Client: The target is an IrrE N-terminal-like domain-containing protein from Lactobacillus, possibly one domain of it: MNNTTKYLFNFAYDNQISIILDKKINVPFSDPKRRLVVINNYEPFPLAHEIAHILNDDPGILYFTQSKSSIEGGANKLAVKLLAEYYFDELDPELYNIDTFIRYYHIPTYLRDYCFDVIKWSKN
The starting binder is a nanobody of 125 residues: QVQLVESGGGSVQAGGSLRLSCAASGYNIYLYNMGWFRQAPGKEREGVAALKPLSGSTYYADSVKGRFTVSLDNAKNTVYLQMNSLKPEDTALYYCAATLALGRGRFGADRVDYWGQGTQVTVSA

Predicted structure:
Amino acid sequence: MNNTTKYLFNFAYDNQISIILDKKINVPFSDPKRRLVVINNYEPFPLAHEIAHILNDDPGILYFTQSKSSIEGGANKLAVKLLAEYYFDELDPELYNIDTFIRYYHIPTYLRDYCFDVIKWSKN
Amino acid sequence: QVQLVESGGGSVQAGGSLRLSCAASGYNIYLYNMGWFRQAPGKEREGVAALKPLSGSTYYADSVKGRFTVSLDNAKNTVYLQMNSLKPEDTALYYCAATLALGRGRFGADRVDYWGQGTQVTVSA
Repeated sequence: MNNTTKYLFNFAYDNQISIILDKKINVPFSDPKRRLVVINNYEPFPLAHEIAHILNDDPGILYFTQSKSSIEGGANKLAVKLLAEYYFDELDPELYNIDTFIRYYHIPTYLRDYCFDVIKWSKN
Repeated sequence: QVQLVESGGGSVQAGGSLRLSCAASGYNIYLYNMGWFRQAPGKEREGVAALKPLSGSTYYADSVKGRFTVSLDNAKNTVYLQMNSLKPEDTALYYCAATLALGRGRFGADRVDYWGQGTQVTVSA
């Protein structure tokens, strides 16, 4: 388990979110009413996305997708923010690189402009 | 559209307390880092306190540390500034601020994406 996934597990624990690993499911999903996330691997972006559904209190049971729907788009944006808080926390803002961040976490490329907004910095 | 509305300002005597509120609408509070700024007449606007909702981290200017506390009520989408042991030099117009920008929890005015209208705090000797 990589350090980002350990961070996400700790974050979920601190926010009363249960995570279950089930390697037999085809698609990660979340149940916000139960505050439950079910994953099939340790990839950070799908996990952050499902945690985001819990934080957003989205209705119903939500299966992982990279669609731009308002609910799924909201979860993607919050997932980006959650990952960015960890990835950039100790970096000098002058060293921020959006494309490295996107590539590292396999973030959907349509989110690039949002990633830029999230990691604004001053060279002064 | 994001809107920030401050309330809770007023006049108090030195040593008194006030609690400022910043009601936020039109956004998901987890997407932003929040802060309080103040501006006294003839002075530059300065950061007073900041909060990162995702981590719960808080930061304070040295001049208010130990006297002011910033907090968040997620259910009400509201950030508070509890101001205790108030001094005449705390007299200022207080602004709530929000930014998408990352970095350290405290942020400068040049990184603010949304400002409130401000609420006046006056502390008499």
Where does it sit?

Consultant: Mostly on target helices, where greasy residues (Phe11, Leu55, Leu78, Leu82, Phe88, Val118) lie among charged ones (Lys77, Lys81, Glu85, Asp117). In the binder's CDR1, Asn28 hydrogen-bonds to target Asn56, while Tyr30 and Leu31 lie against Leu78. In CDR2, Lys52 forms a salt bridge with Glu85, and Leu54 nestles among Phe11, Leu78, Lys81 and Leu82. In CDR3, Leu100 and Leu102 reach Asp117 and Val118. Numbers simply count along each chain. The structures are computed, and every effect on binding is a plausible estimate from a prediction model, not a measurement.

Client: The first step is a single CDR1 change, Tyr30 to Ala. What does it do?

Consultant: Predicted binding is much weaker, so the starting design remains the running best. Tyr30 covers target Leu55 and Leu78; with Ala, the model finds no placement it trusts. Ala is probably too small to fill that greasy patch.

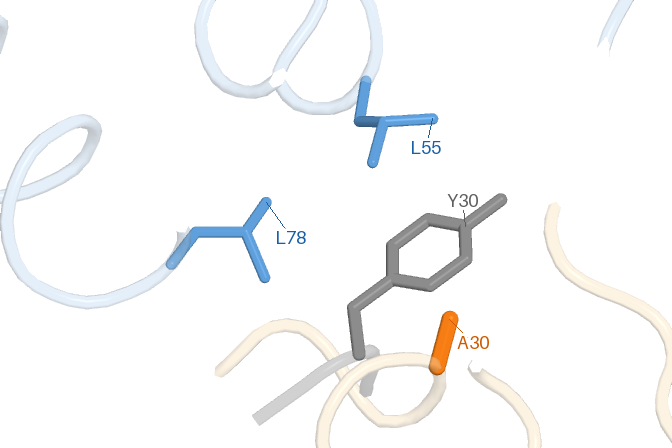
Tyr30 to Ala, laid onto the earlier design's pose, with the old side chain gray, the new one orange and target Leu55 and Leu78 blue. Each close-up shows one of several predicted models, with close polar atoms joined by dashes; a bond that most other predictions lack is treated as absent in the text.

Client: Next, two changes together: Leu54 to Phe in CDR2 and Asp113 to Tyr in CDR3.

Consultant: Predicted affinity drops sharply, and the starting design stays in front. Leu54 sits against Phe11, Leu78, Lys81 and Leu82, whereas Asp113 only grazes Lys120. The pair leaves no reliable pose, so the contacts cannot say which change is to blame.

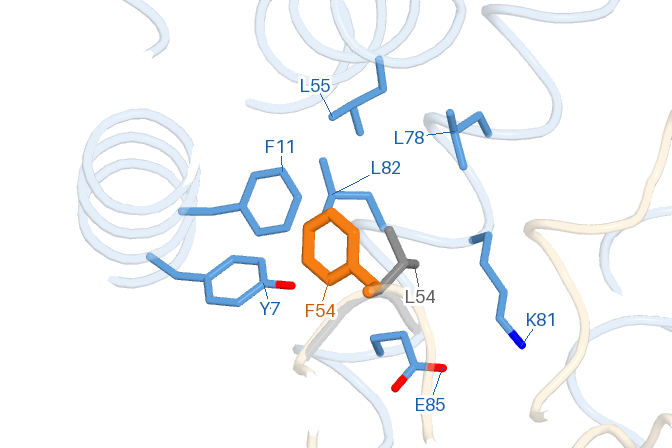
Leu54 to Phe, laid onto the earlier design's pose, near target Phe11, Leu78, Lys81 and Leu82.

Client: The third step puts larger greasy residues in CDR3: Ala101 to Val and Gly103 to Leu.

Consultant: Predicted binding is stronger, and this becomes the running best. Ala101 made only light contact; Val101 rests on Lys81, Val118 and Ile119. Gly103 touched nothing consistently; Leu103 reaches Glu85, Phe88 and Tyr96. The added greasy surface plausibly helps, though the two changes can't be separated. The binder also shifts: Tyr30 gives up Leu55 and Leu78 for a hydrogen bond to Asn15, and Asn28 loses its bond to Asn56.

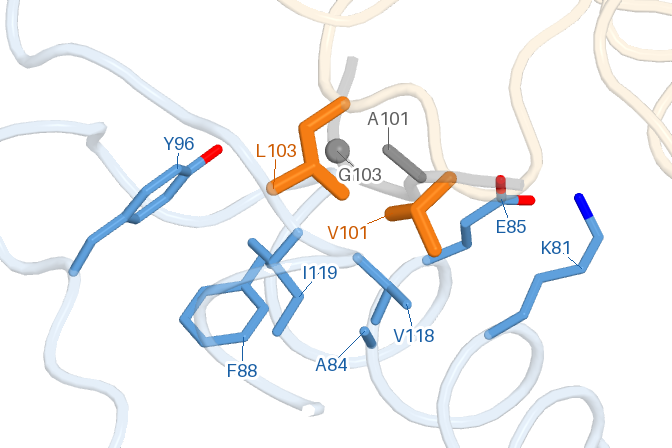
Ala101 to Val and Gly103 to Leu, with the old binder laid onto the new pose, near target Lys81, Phe88, Tyr96, Val118 and Ile119.

Client: From that design, Tyr30 changes again, this time to Leu, together with Gly108 to Pro in CDR3.

Consultant: Predicted affinity increases, and both changes are carried forward. Leu30 lies on Leu55 and Leu78, and its backbone hydrogen-bonds to Lys81. The binder moves again, restoring the bond between Asn28 and Asn56. A greasy side chain at 30 seems to suit this patch, but position 108 touches no target residue before or after, so the contacts don't reveal what Pro contributes.

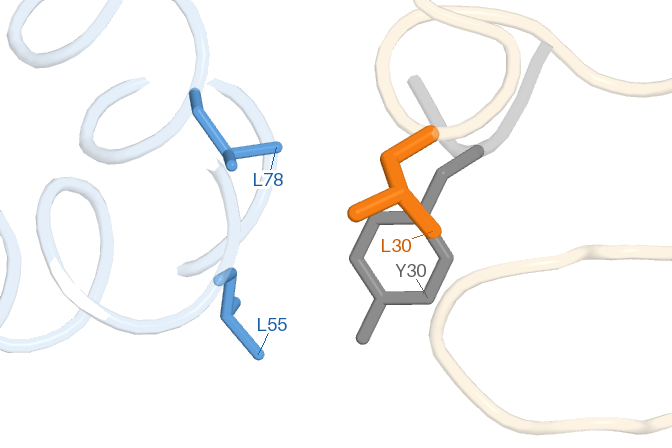
Tyr30 to Leu, with the old binder laid onto the new pose, near target Leu55 and Leu78.

Client: Now two leucines become polar: Leu31 to Asp in CDR1 and Leu100 to Ser in CDR3.

Consultant: Predicted binding is far weaker, and the running best stays. Leu31 packs against Lys77 and Leu78, and its backbone bonds to Lys81; Leu100 lightly touches Tyr114, Asp117 and Val118. No trustworthy pose remains. Asp could in principle attract the nearby lysines, so charge alone doesn't explain the loss, and the two changes aren't separated.

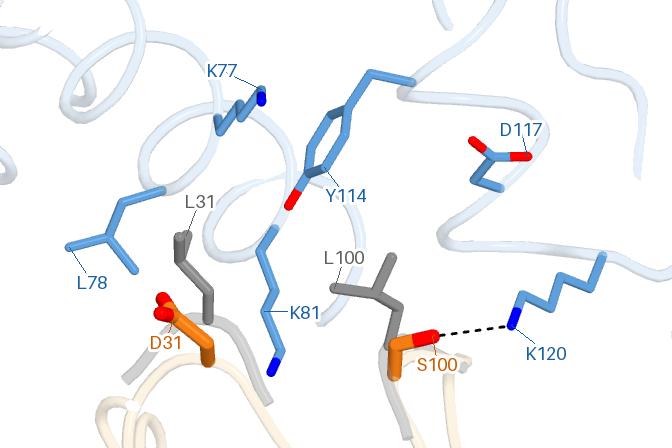
Leu31 to Asp and Leu100 to Ser, near target Lys77, Leu78, Lys81, Tyr114 and Asp117.

Client: What about two greasy swaps, Leu54 to Ile and Leu102 to Phe?

Consultant: Predicted affinity falls steeply, so neither is kept. Ile54 loses Leu78 but holds Lys81 and Leu82 and gains Glu85. Phe102 keeps Glu85, Phe88 and the backbone pairing with Val118, but no longer packs on Ala84 or on Val118's side chain. A poorer fit in shape is a reasonable inference, with the blame shared.

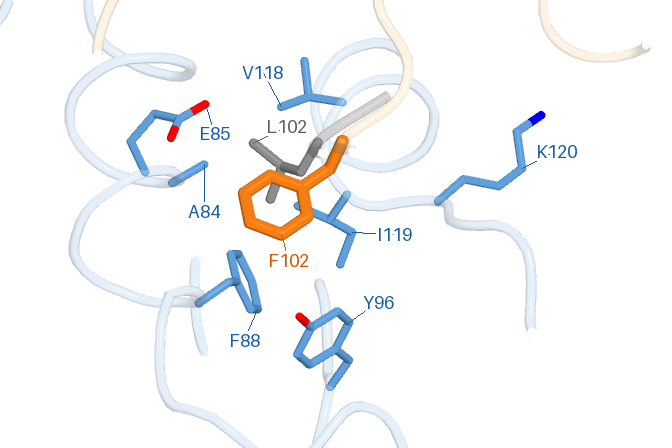
Leu102 to Phe, near target Ala84, Glu85, Phe88 and Val118.

Client: The seventh step stays in CDR1: Tyr32 to Trp and Asn33 to His.

Consultant: Predicted binding is much weaker, and the running best is unchanged. Tyr32's backbone hydrogen-bonds to Lys81, and Asn33 sits lightly near Lys81 and Glu85. The changed design has no dependable pose. Both new side chains are bulkier, which may crowd this spot, but the pair doesn't show which one matters.

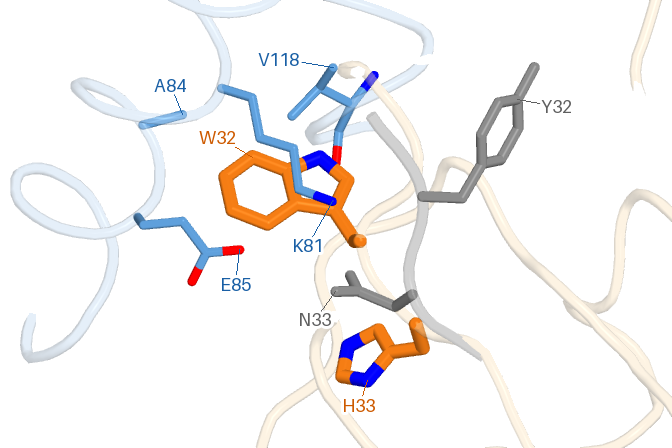
Tyr32 to Trp and Asn33 to His, laid onto the earlier design's pose, near target Lys81 and Glu85.

Client: Positions 31 and 100 return with different residues: Leu31 to Glu and Leu100 to Tyr.

Consultant: Predicted affinity decreases greatly; the pair is dropped. Tyr100 now packs on Asp117, and Leu54 gains Phe11, yet Glu31 only brushes Gly74, Leu78 and Lys81, where Leu31 had packed on Lys77 and Leu78. A charged group beside greasy Leu78 is a plausible cost, though Tyr100 may share it.

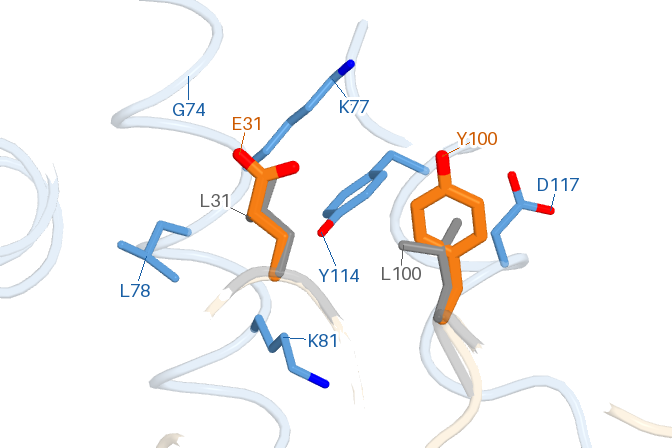
Leu31 to Glu and Leu100 to Tyr, near target Lys77, Leu78, Lys81, Tyr114 and Asp117.

Client: Then one change alone: Asn33 to Asp.

Consultant: Predicted binding is stronger, and Asp33 joins the running best. Asn33 had only light contact with Lys81 and Glu85. Asp33 forms a salt bridge with Lys81, although it also puts a second negative charge near Glu85. The attraction to Lys81 apparently outweighs that repulsion. Leu102 loses its contact with Phe88 along the way.

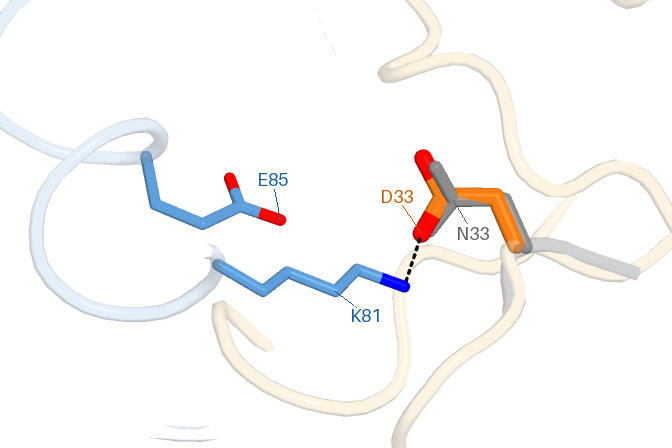
Asn33 to Asp, near target Lys81 and Glu85.

Client: Leu54 to Phe comes back, now by itself.

Consultant: Predicted affinity is much lower, and Leu54 remains. Phe54 still touches Leu78, Lys81 and Leu82 and even adds Phe11 and Leu55, so counting neighbors would mislead here. The larger, rigid ring may simply fit badly. With no partner change this time, Phe54 itself carries the predicted loss.

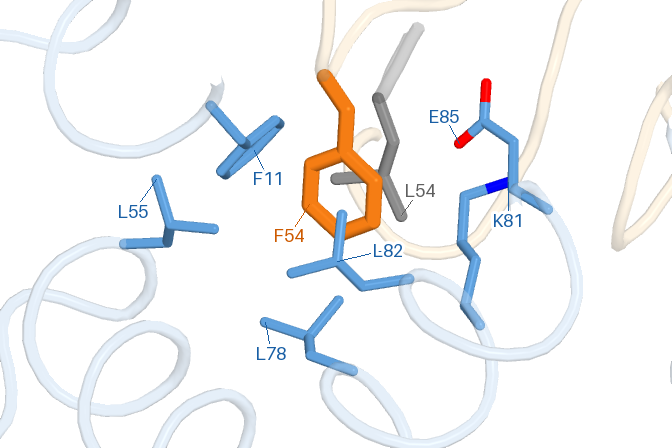
Leu54 to Phe, near target Phe11, Leu55, Leu78, Lys81 and Leu82.

Client: The eleventh step pairs Leu30 to Ser in CDR1 with Arg111 to Phe in CDR3.

Consultant: Predicted binding is weaker, plainly but not drastically, so the running best holds. Ser30 loses both the packing on Leu78 and the backbone bond to Lys81. Phe111 keeps Arg111's contact with Trp121 and adds Lys120, including a backbone hydrogen bond. The loss fits small, polar Ser leaving a greasy patch uncovered, but Phe111 can't be cleared.

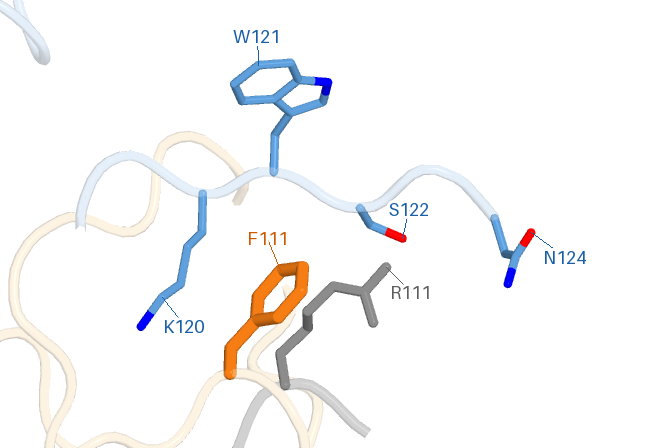
Arg111 to Phe, near target Lys120 and Trp121.

Client: Leu31 to Gly, with Arg104 to His in CDR3?

Consultant: Predicted affinity is about the same, and the running best is kept. Gly31 barely meets Leu78 and Lys81, giving up Leu31's packing. His104 trades Arg104's contact with Pro93 for Trp121 and a hydrogen bond to Tyr96. Gains at 104 may offset losses at 31, but the pair can't prove it.

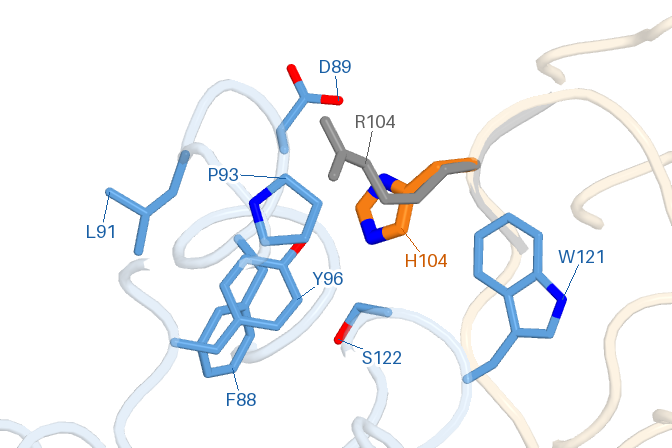
Arg104 to His, near target Pro93, Tyr96 and Trp121.

Client: Tyr32 to Trp is also tried alone.

Consultant: Predicted binding is weaker, so Tyr32 stays. Its backbone bond to Lys81 is gone, and Trp32 only skims that residue. The bulkier side chain may push the backbone out of place.

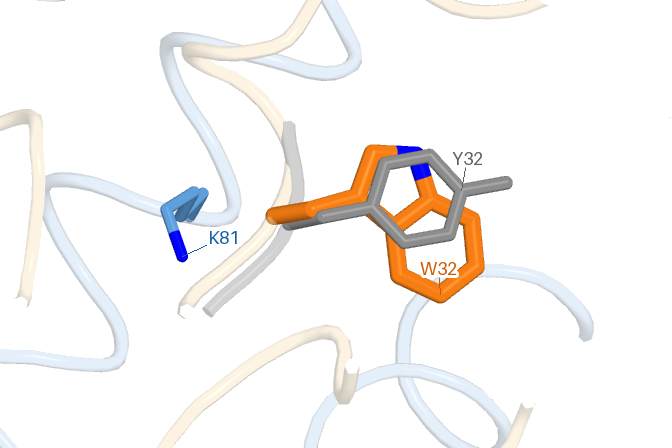
Tyr32 to Trp, near target Lys81.

Client: And a positive charge in CDR2, Leu54 to Lys?

Consultant: Predicted affinity drops severely, and the change is rejected. Leu54 packs on Leu78, Lys81 and Leu82; with Lys54, no pose is trustworthy. Likely reasons are a charge placed among greasy residues and repulsion from Lys81.

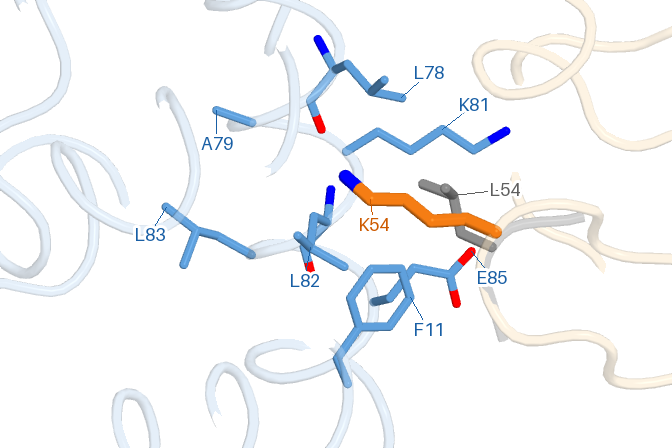
Leu54 to Lys, laid onto the earlier design's pose, near target Leu78, Lys81, Leu82 and Glu85.

Client: The next step changes neighbors in CDR2: Leu54 to Gly and Ser55 to Arg.

Consultant: Predicted binding is far weaker; the running best stands. Arg55 gains a salt bridge with Asp89 and contacts Tyr7, Glu85 and Tyr86, where Ser55 hardly touched Glu85. Gly54, lacking a side chain, only grazes its surroundings. The new salt bridge evidently doesn't rescue the design, and the lost greasy contact is the likelier cause.

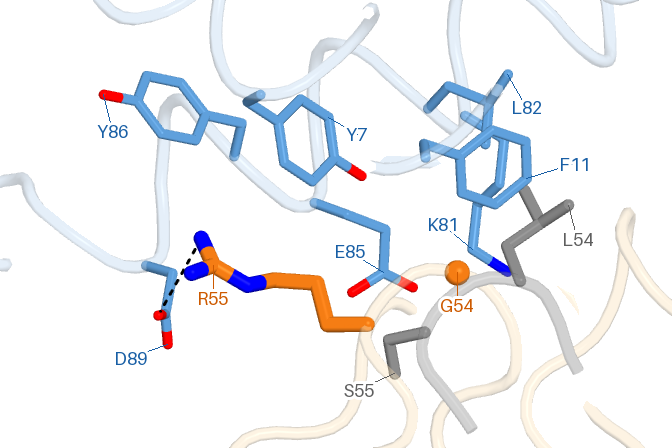
Leu54 to Gly and Ser55 to Arg, near target Phe11, Lys81, Leu82, Glu85 and Asp89.

Client: Leu30 to Glu and Leu31 to Gln, side by side in CDR1?

Consultant: Predicted affinity decreases sharply, and both leucines remain. Their packing on Leu78 and Lys77 and their backbone bonds to Lys81 give way to glancing contacts. Polar groups probably suit greasy Leu78 poorly, but the shares of the two changes are unknown.

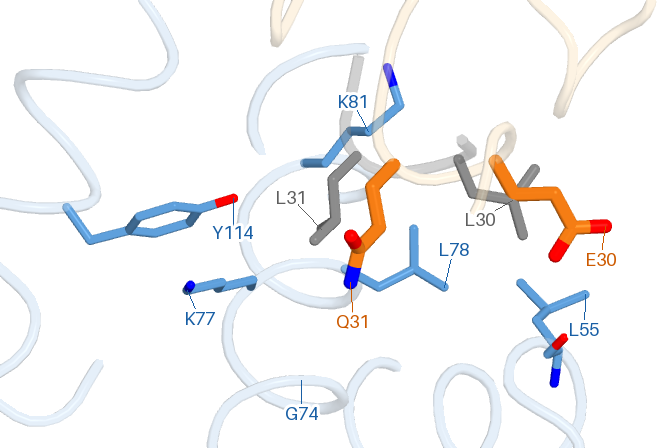
Leu31 to Gln and Leu30 to Glu, near target Leu55, Lys77, Leu78 and Lys81.

Client: The last step combines Leu54 to Asp with Val101 to Tyr in CDR3.

Consultant: Predicted binding is much weaker, and nothing is carried forward. Leu54 had its usual greasy and lysine neighbors, and Val101 rested on Trp121; the changed design has no reliable pose. Asp54 could attract Lys81, so a charge among greasy residues is only a tentative explanation, and Tyr101 may contribute.

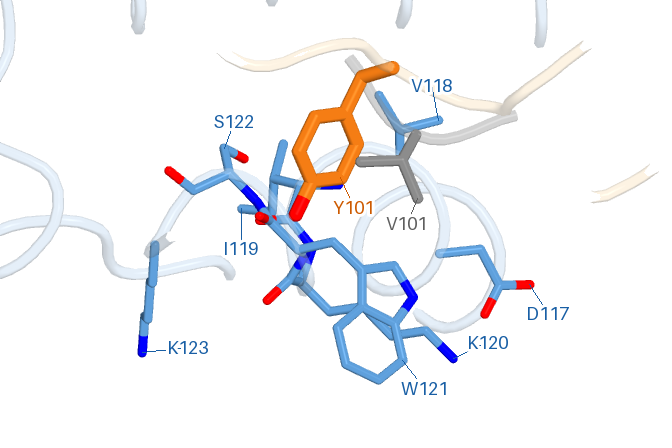
Val101 to Tyr, laid onto the earlier design's pose, near target Val118, Lys120 and Trp121.

Client: Which design ends up best?

Consultant: The one from the Asn33 to Asp step, carrying Leu30, Asp33, Val101, Leu103 and Pro108. Its predicted binding is much stronger than the starting design's, with moderate confidence in the modelled interface: QVQLVESGGGSVQAGGSLRLSCAASGYNILLYDMGWFRQAPGKEREGVAALKPLSGSTYYADSVKGRFTVSLDNAKNTVYLQMNSLKPEDTALYYCAATLVLLRGRFPADRVDYWGQGTQVTVSA

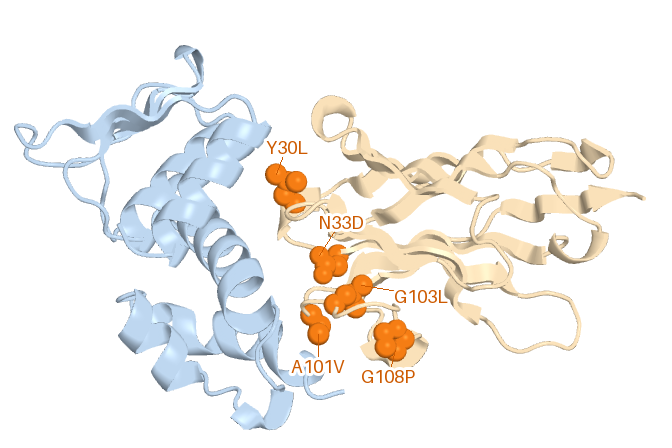
The whole final complex, with the target pale blue, the binder pale orange and the side chains that differ from the start shown as orange spheres.

Client: So what does this target want from a binder?

Consultant: The predictions favor Leu at 54 above all: Phe alone and Lys alone are each much weaker, and Ile, Gly and Asp fare no better in pairs. Position 30 favors a greasy side chain large enough to cover Leu78; Ala is much weaker, and Ser and Glu lose in pairs. At 33, Asp pairs well with Lys81. Tyr32 is better left alone, since Trp weakens predicted binding by itself.

Other lessons are less certain. At 31, Asp, Glu and Gln all appear in losing pairs, while Gly appears in a neutral one, so avoiding polar groups there is safer advice than insisting on Leu. In CDR3, Val101 and Leu103 help as a pair, and Leu102 is best kept, since its only replacement, Phe, comes in a losing pair. Lys52 keeps its salt bridge with Glu85 in the final model but is never varied, so its importance is untested. Above all, the predictions favor good fit over extra contacts: Phe54 and Arg55 both add neighbors in designs that lose.